The target is the copper homeostasis protein CutC homolog of Fructilactobacillus lindneri, or possibly one domain of it. The site combines a helix, a nearby strand and the loops around them, and presents a mixture of hydrophobic, polar and charged side chains. The binder is a nanobody, and residues are numbered sequentially along each chain, not by an antibody scheme.

Target sequence: MSFIEPLIDCFSALPSAAGTTKMRVAIANNKMTPSRGLIAEATKYVHEKQKSLDVWINANQDTSVFNDSEIKIMEDDLFQCQELGVDGVLIGATTKDHQIDKEAMQILIGASAGMEIFFTSF

Starting nanobody: QVQLVETGGGLVQAGGSLRLSCATSGFTFDDYLLGWYRQAPGKERELVASIFSGDTTNYADSVKGRFTISRDNAKNTISLEMNSLKPDDTAVYYCNIQSVVDPGDRNWGQGTQVTVSS

All structures and changes in binding described here are computational predictions, not experimental observations. Each variant makes one substitution in the template, the best nanobody so far, and is compared with it.

## Variant 1: L33F

L33, in CDR1, rests against target I117 and F119. With phenylalanine in its place, the modelled interface deteriorates sharply. No reliable binding pose emerges, perhaps because the rigid ring does not fit the space that leucine occupies.

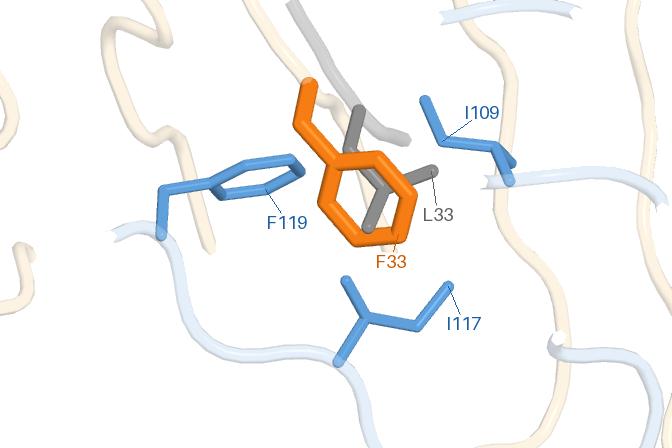
L33F near target I109, I117 and F119, with the old side chain gray, the new one orange and target residues blue. Only one of the repeated predictions is pictured each time, with dashes for its possible hydrogen bonds; the description keeps to bonds found in a majority of the models.

## Variant 2: S99T

This substitution adds a methyl group to CDR3 residue S99, which only grazes target F119. The variant ranks far lower and cannot be placed on the target with confidence. So slight a contact does not explain the loss, though a larger side chain might disturb the loop.

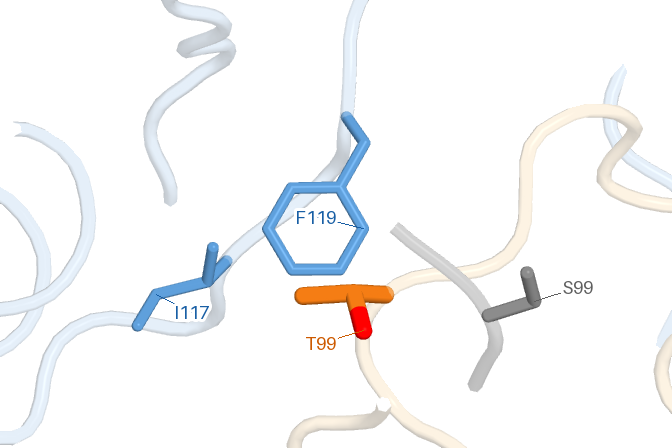
S99T laid onto the template's pose, with target I117 and F119.

## Variant 3: Q98G

Glycine replaces Q98 of CDR3, which hydrogen-bonds to the backbone of target I117 and lies against target F119. The calculation strongly disfavors the change, and the pose becomes uncertain. Removing the side chain probably sacrifices contact with the strand while making the loop more flexible.

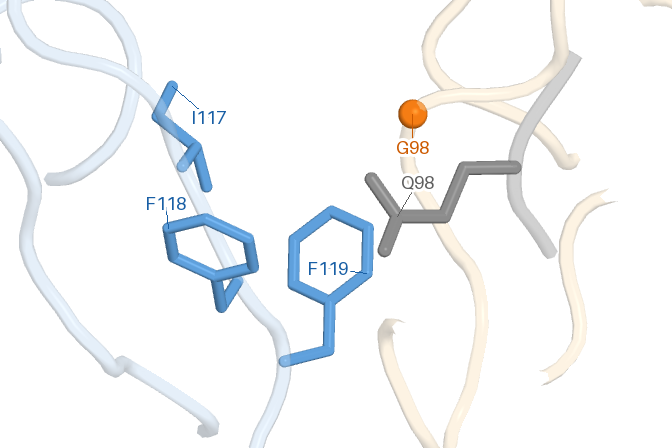
Q98G laid onto the template's pose, with target I117, F118 and F119.

## Variant 4: G104S

G104, a CDR3 residue with no lasting target contact, becomes serine. The result is a better predicted binder, and it becomes the template. Serine makes no steady contact either, so the benefit may be indirect, such as a restriction of the loop's freedom.

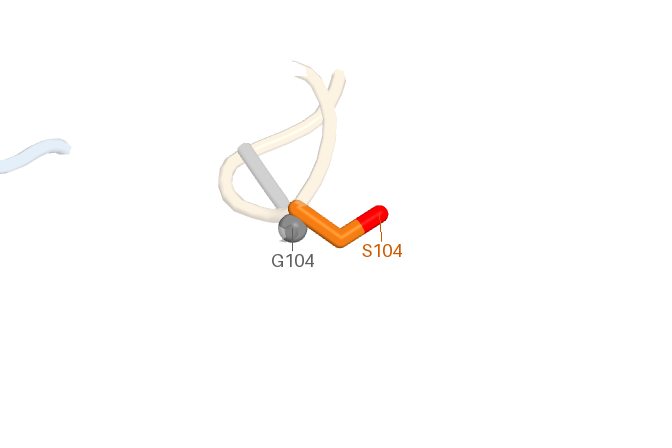
G104S, with no target residue close enough to be drawn.

## Variant 5: F52V

In CDR2, F52 lies across M105, Q106 and I109 of the target helix. Exchanging it for valine is computed to be highly unfavorable, and no dependable pose is found. Valine is still hydrophobic, but is probably too short to cover the same surface.

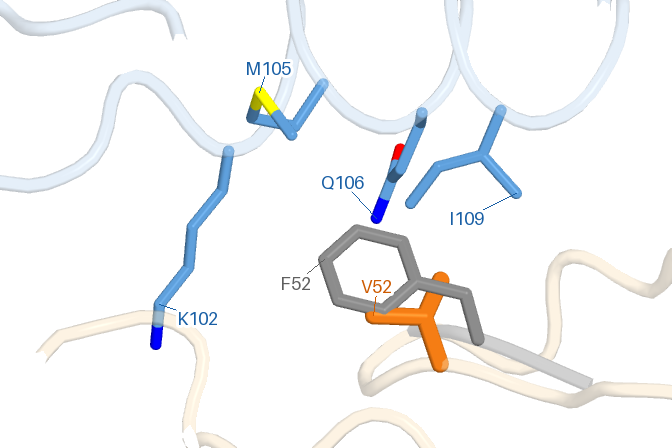
F52V with target K102, M105, Q106 and I109.

## Variant 6: V101T

Threonine, similar in shape but more polar, replaces V101 of CDR3, which touches target I100 and F122. The ranking is essentially unchanged, and the template keeps valine. Threonine retains only the F122 contact, suggesting that a fully hydrophobic side chain matters little here.

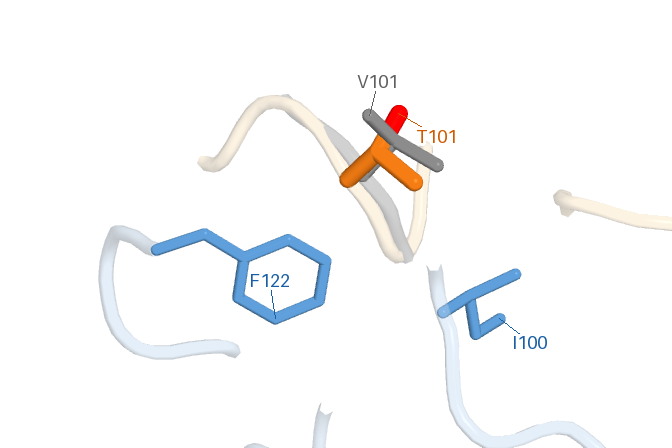
V101T with target I100 and F122.

## Variant 7: L33I

Binder L33, seated on target I117 and F119, changes to its isomer isoleucine. This variant is a much poorer predicted binder. Isoleucine keeps both contacts and adds target I109. Elsewhere, binder S53 gains packing against target Q106 but leaves K102, and binder V100 loses target M105. Branching nearer the backbone may shift the neighbors, so shape appears to matter even at constant volume.

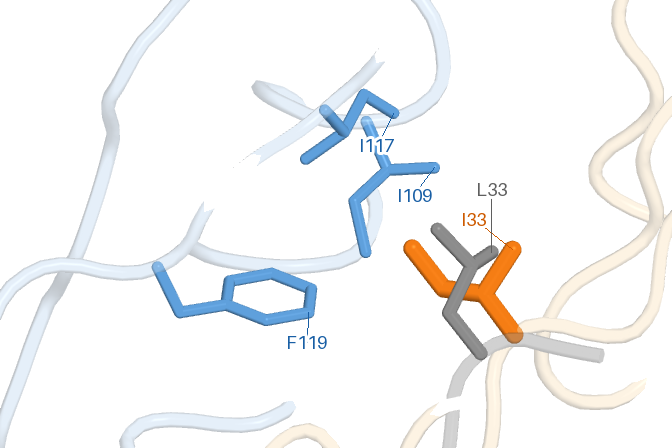
L33I with target I109, I117 and F119.

## Variant 8: T56V

T56 of CDR2 contacts target I109, and valine exchanges its hydroxyl for a methyl group. The modelled interface improves, and the substitution joins G104S in the template. V56 touches target Q106 as well as I109. A wholly nonpolar side chain probably suits this face of the helix, with no hydroxyl to strip of water.

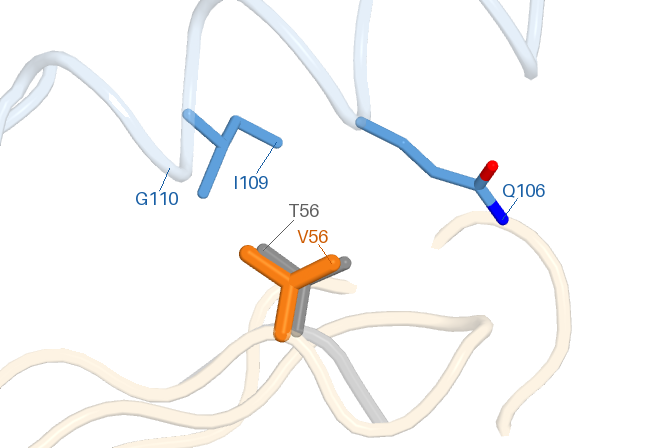
T56V with target Q106, I109 and G110.

## Variant 9: P103I

P103, in CDR3, sits against target F119 and S121. With isoleucine here, the design ranks far lower. The new residue keeps F119 but loses S121, and the loop may also miss the backbone constraint of the proline ring.

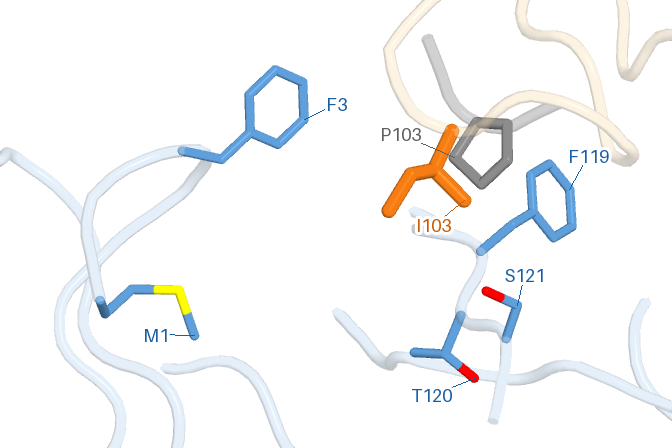
P103I with target residues including F119, T120 and S121.

## Variant 10: L33Y

Tyrosine now takes the place of binder L33, against target I117 and F119. It is strongly disfavored by the calculation. The ring retains these contacts and reaches target I109, while binder F52 and S53 gain packing against target I100 and Q106, respectively. However, binder L47 parts from target G114, and backbone hydrogen bonds are lost between binder S53 and target Q106 and between binder N58 and target A113. Together with the phenylalanine and isoleucine results, this suggests a space closely matched to leucine.

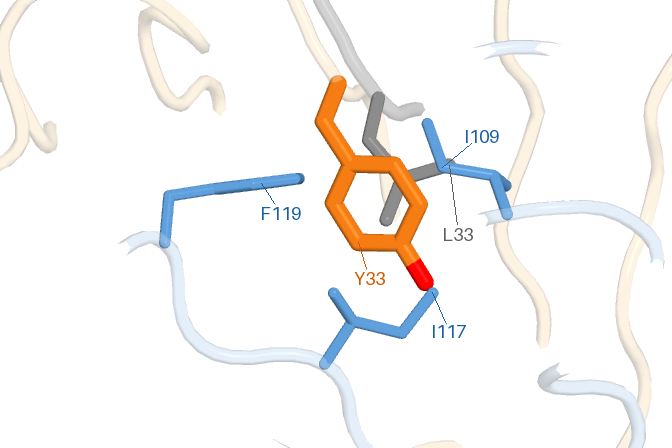
L33Y with target I109, I117 and F119.

## Variant 11: N58F

N58 of CDR2 hydrogen-bonds to the target backbone at I109 and A113, and also leans on A113. When it becomes phenylalanine, the modelled interface deteriorates. The ring touches target A113 and G114 but cannot replace the amide's hydrogen bonds, a likely cause of the decline. Binder Y37 also loses target E116, and binder S53 loses its backbone hydrogen bond with target Q106.

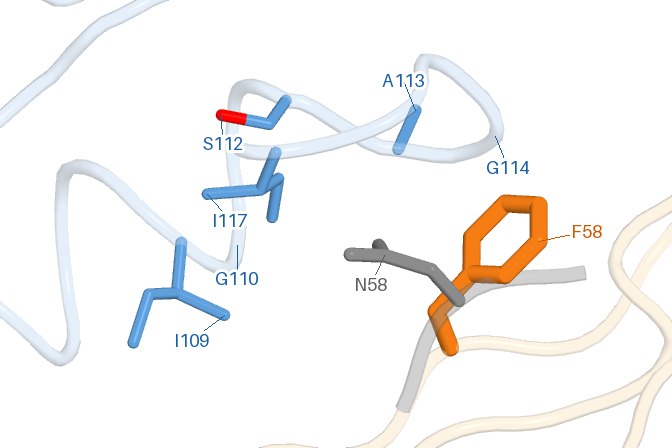
N58F with target residues including I109, A113 and G114.

## Variant 12: D31S

Serine replaces D31 of CDR1, which forms a salt bridge with target K102. The change is computed to be very unfavorable. Serine merely brushes target I100, binder L47 loses target G114, and binder N58 loses its hydrogen bond to target A113. The charge pair probably helps to hold the nanobody in register with the helix.

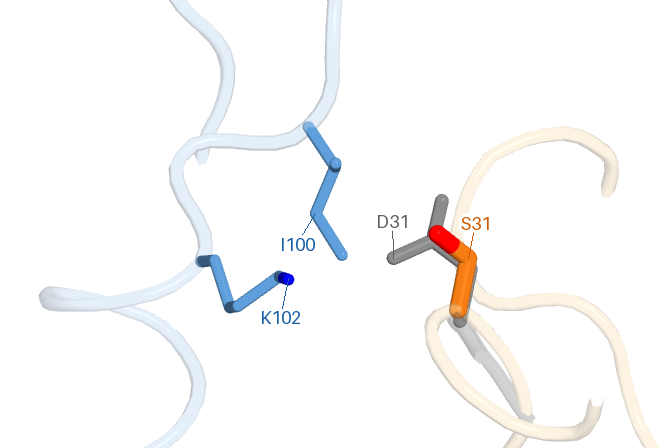
D31S with target I100 and K102.

## Variant 13: R106Y

R106 of CDR3, salt-bridged to target E116, changes to tyrosine. The variant ranks lower. Tyrosine finds no stable partner, and binder Q98 loses its hydrogen bond to the backbone of target I117. In this template, the ion pair may steady CDR3 along the strand.

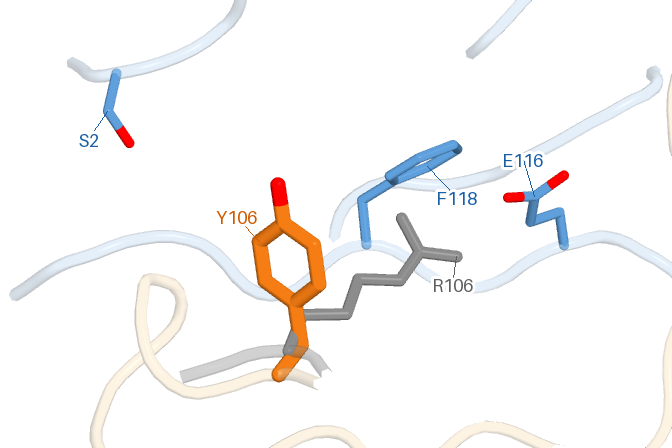
R106Y with target S2, E116 and F118.

## Variant 14: F52H

Histidine is substituted for binder F52, which covers target M105, Q106 and I109. The outcome is a far poorer predicted binder, with no well-defined pose. Histidine is aromatic but polar, whereas valine is nonpolar but small, so the position seems to need both breadth and hydrophobicity.

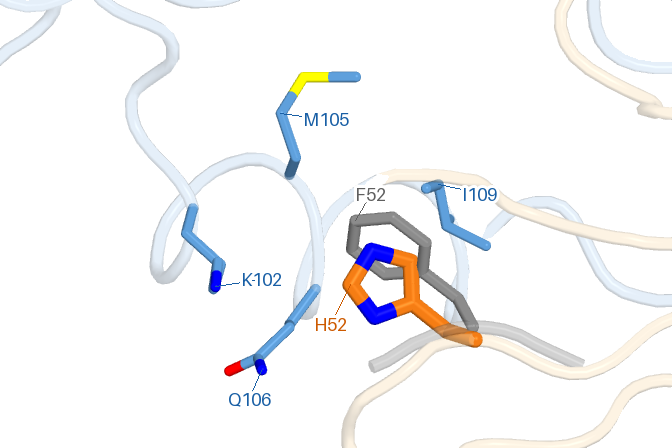
F52H laid onto the template's pose, with target K102, M105, Q106 and I109.

## Variant 15: S99E

Binder S99, in marginal contact with target F119, becomes the longer, negatively charged glutamate. The modelled interface deteriorates severely, leaving no trustworthy pose from which to read contacts. Since neutral threonine is also disfavored, limited room or a changed loop shape is a likelier explanation than charge alone.

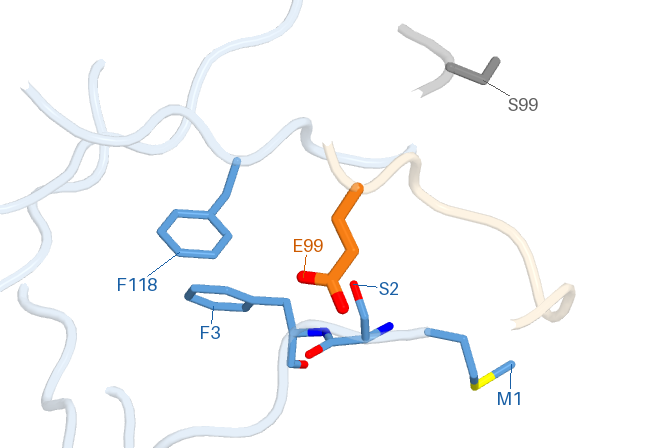
S99E laid onto the template's pose, with target M1, S2, F3 and F118.

## Variant 16: V100P

Proline replaces V100 of CDR3, which lies against target I100 and F119. The calculation favors this substitution, and it is carried forward. Proline keeps both contacts and adds target F122. Binder D31 gains packing against target I100 and K102, and binder L47 moves from target G114 to E116. Binder N58 gives up its hydrogen bond to target I109 and its packing against A113. The ring may stiffen the loop in a suitable shape while still offering a nonpolar surface.

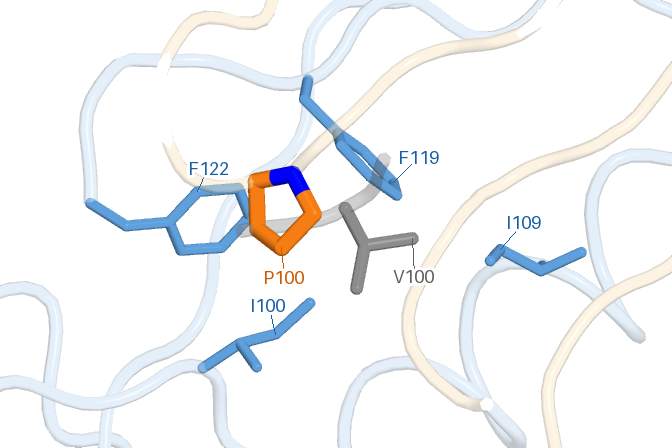
V100P with target I100, I109, F119 and F122.

## The resulting design

The best design combines G104S, T56V and V100P. It ranks far higher than the starting nanobody, and its interface is predicted with confidence.

Final nanobody: QVQLVETGGGLVQAGGSLRLSCATSGFTFDDYLLGWYRQAPGKERELVASIFSGDVTNYADSVKGRFTISRDNAKNTISLEMNSLKPDDTAVYYCNIQSPVDPSDRNWGQGTQVTVSS

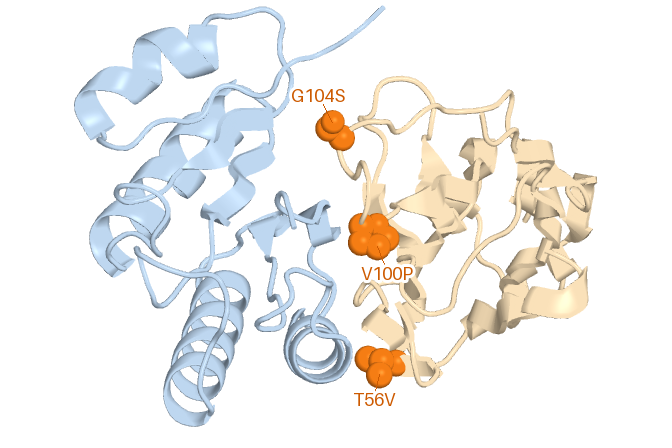
The whole final complex, with the target pale blue, the binder pale orange and the side chains that differ from the start as orange spheres.

## What the target asks of a binder

The predictions favor a closely fitted hydrophobic center. On the binder, this means phenylalanine at 52 and valine at 56 against the helix, leucine at 33 against target I117 and F119, and prolines at 100 and 103 beside target F119.

Around this center, they favor amides at binder positions 58 and 98 that hydrogen-bond to the target backbone, and an acidic CDR1 facing target K102. In the final model, binder D30 supplies that salt bridge while D31 lies against the lysine. Arginine is preferred to tyrosine at binder position 106, although its salt bridge is absent from the final model. Within CDR3, serine is preferred to glycine at 104, and 101 accepts valine or threonine.

On the same computed evidence, the changes to avoid in the binder are aromatic or β-branched residues at 33, smaller or more polar ones at 52, larger ones at 99, and removal of the charge at 31, the amides at 58 and 98, or the proline at 103.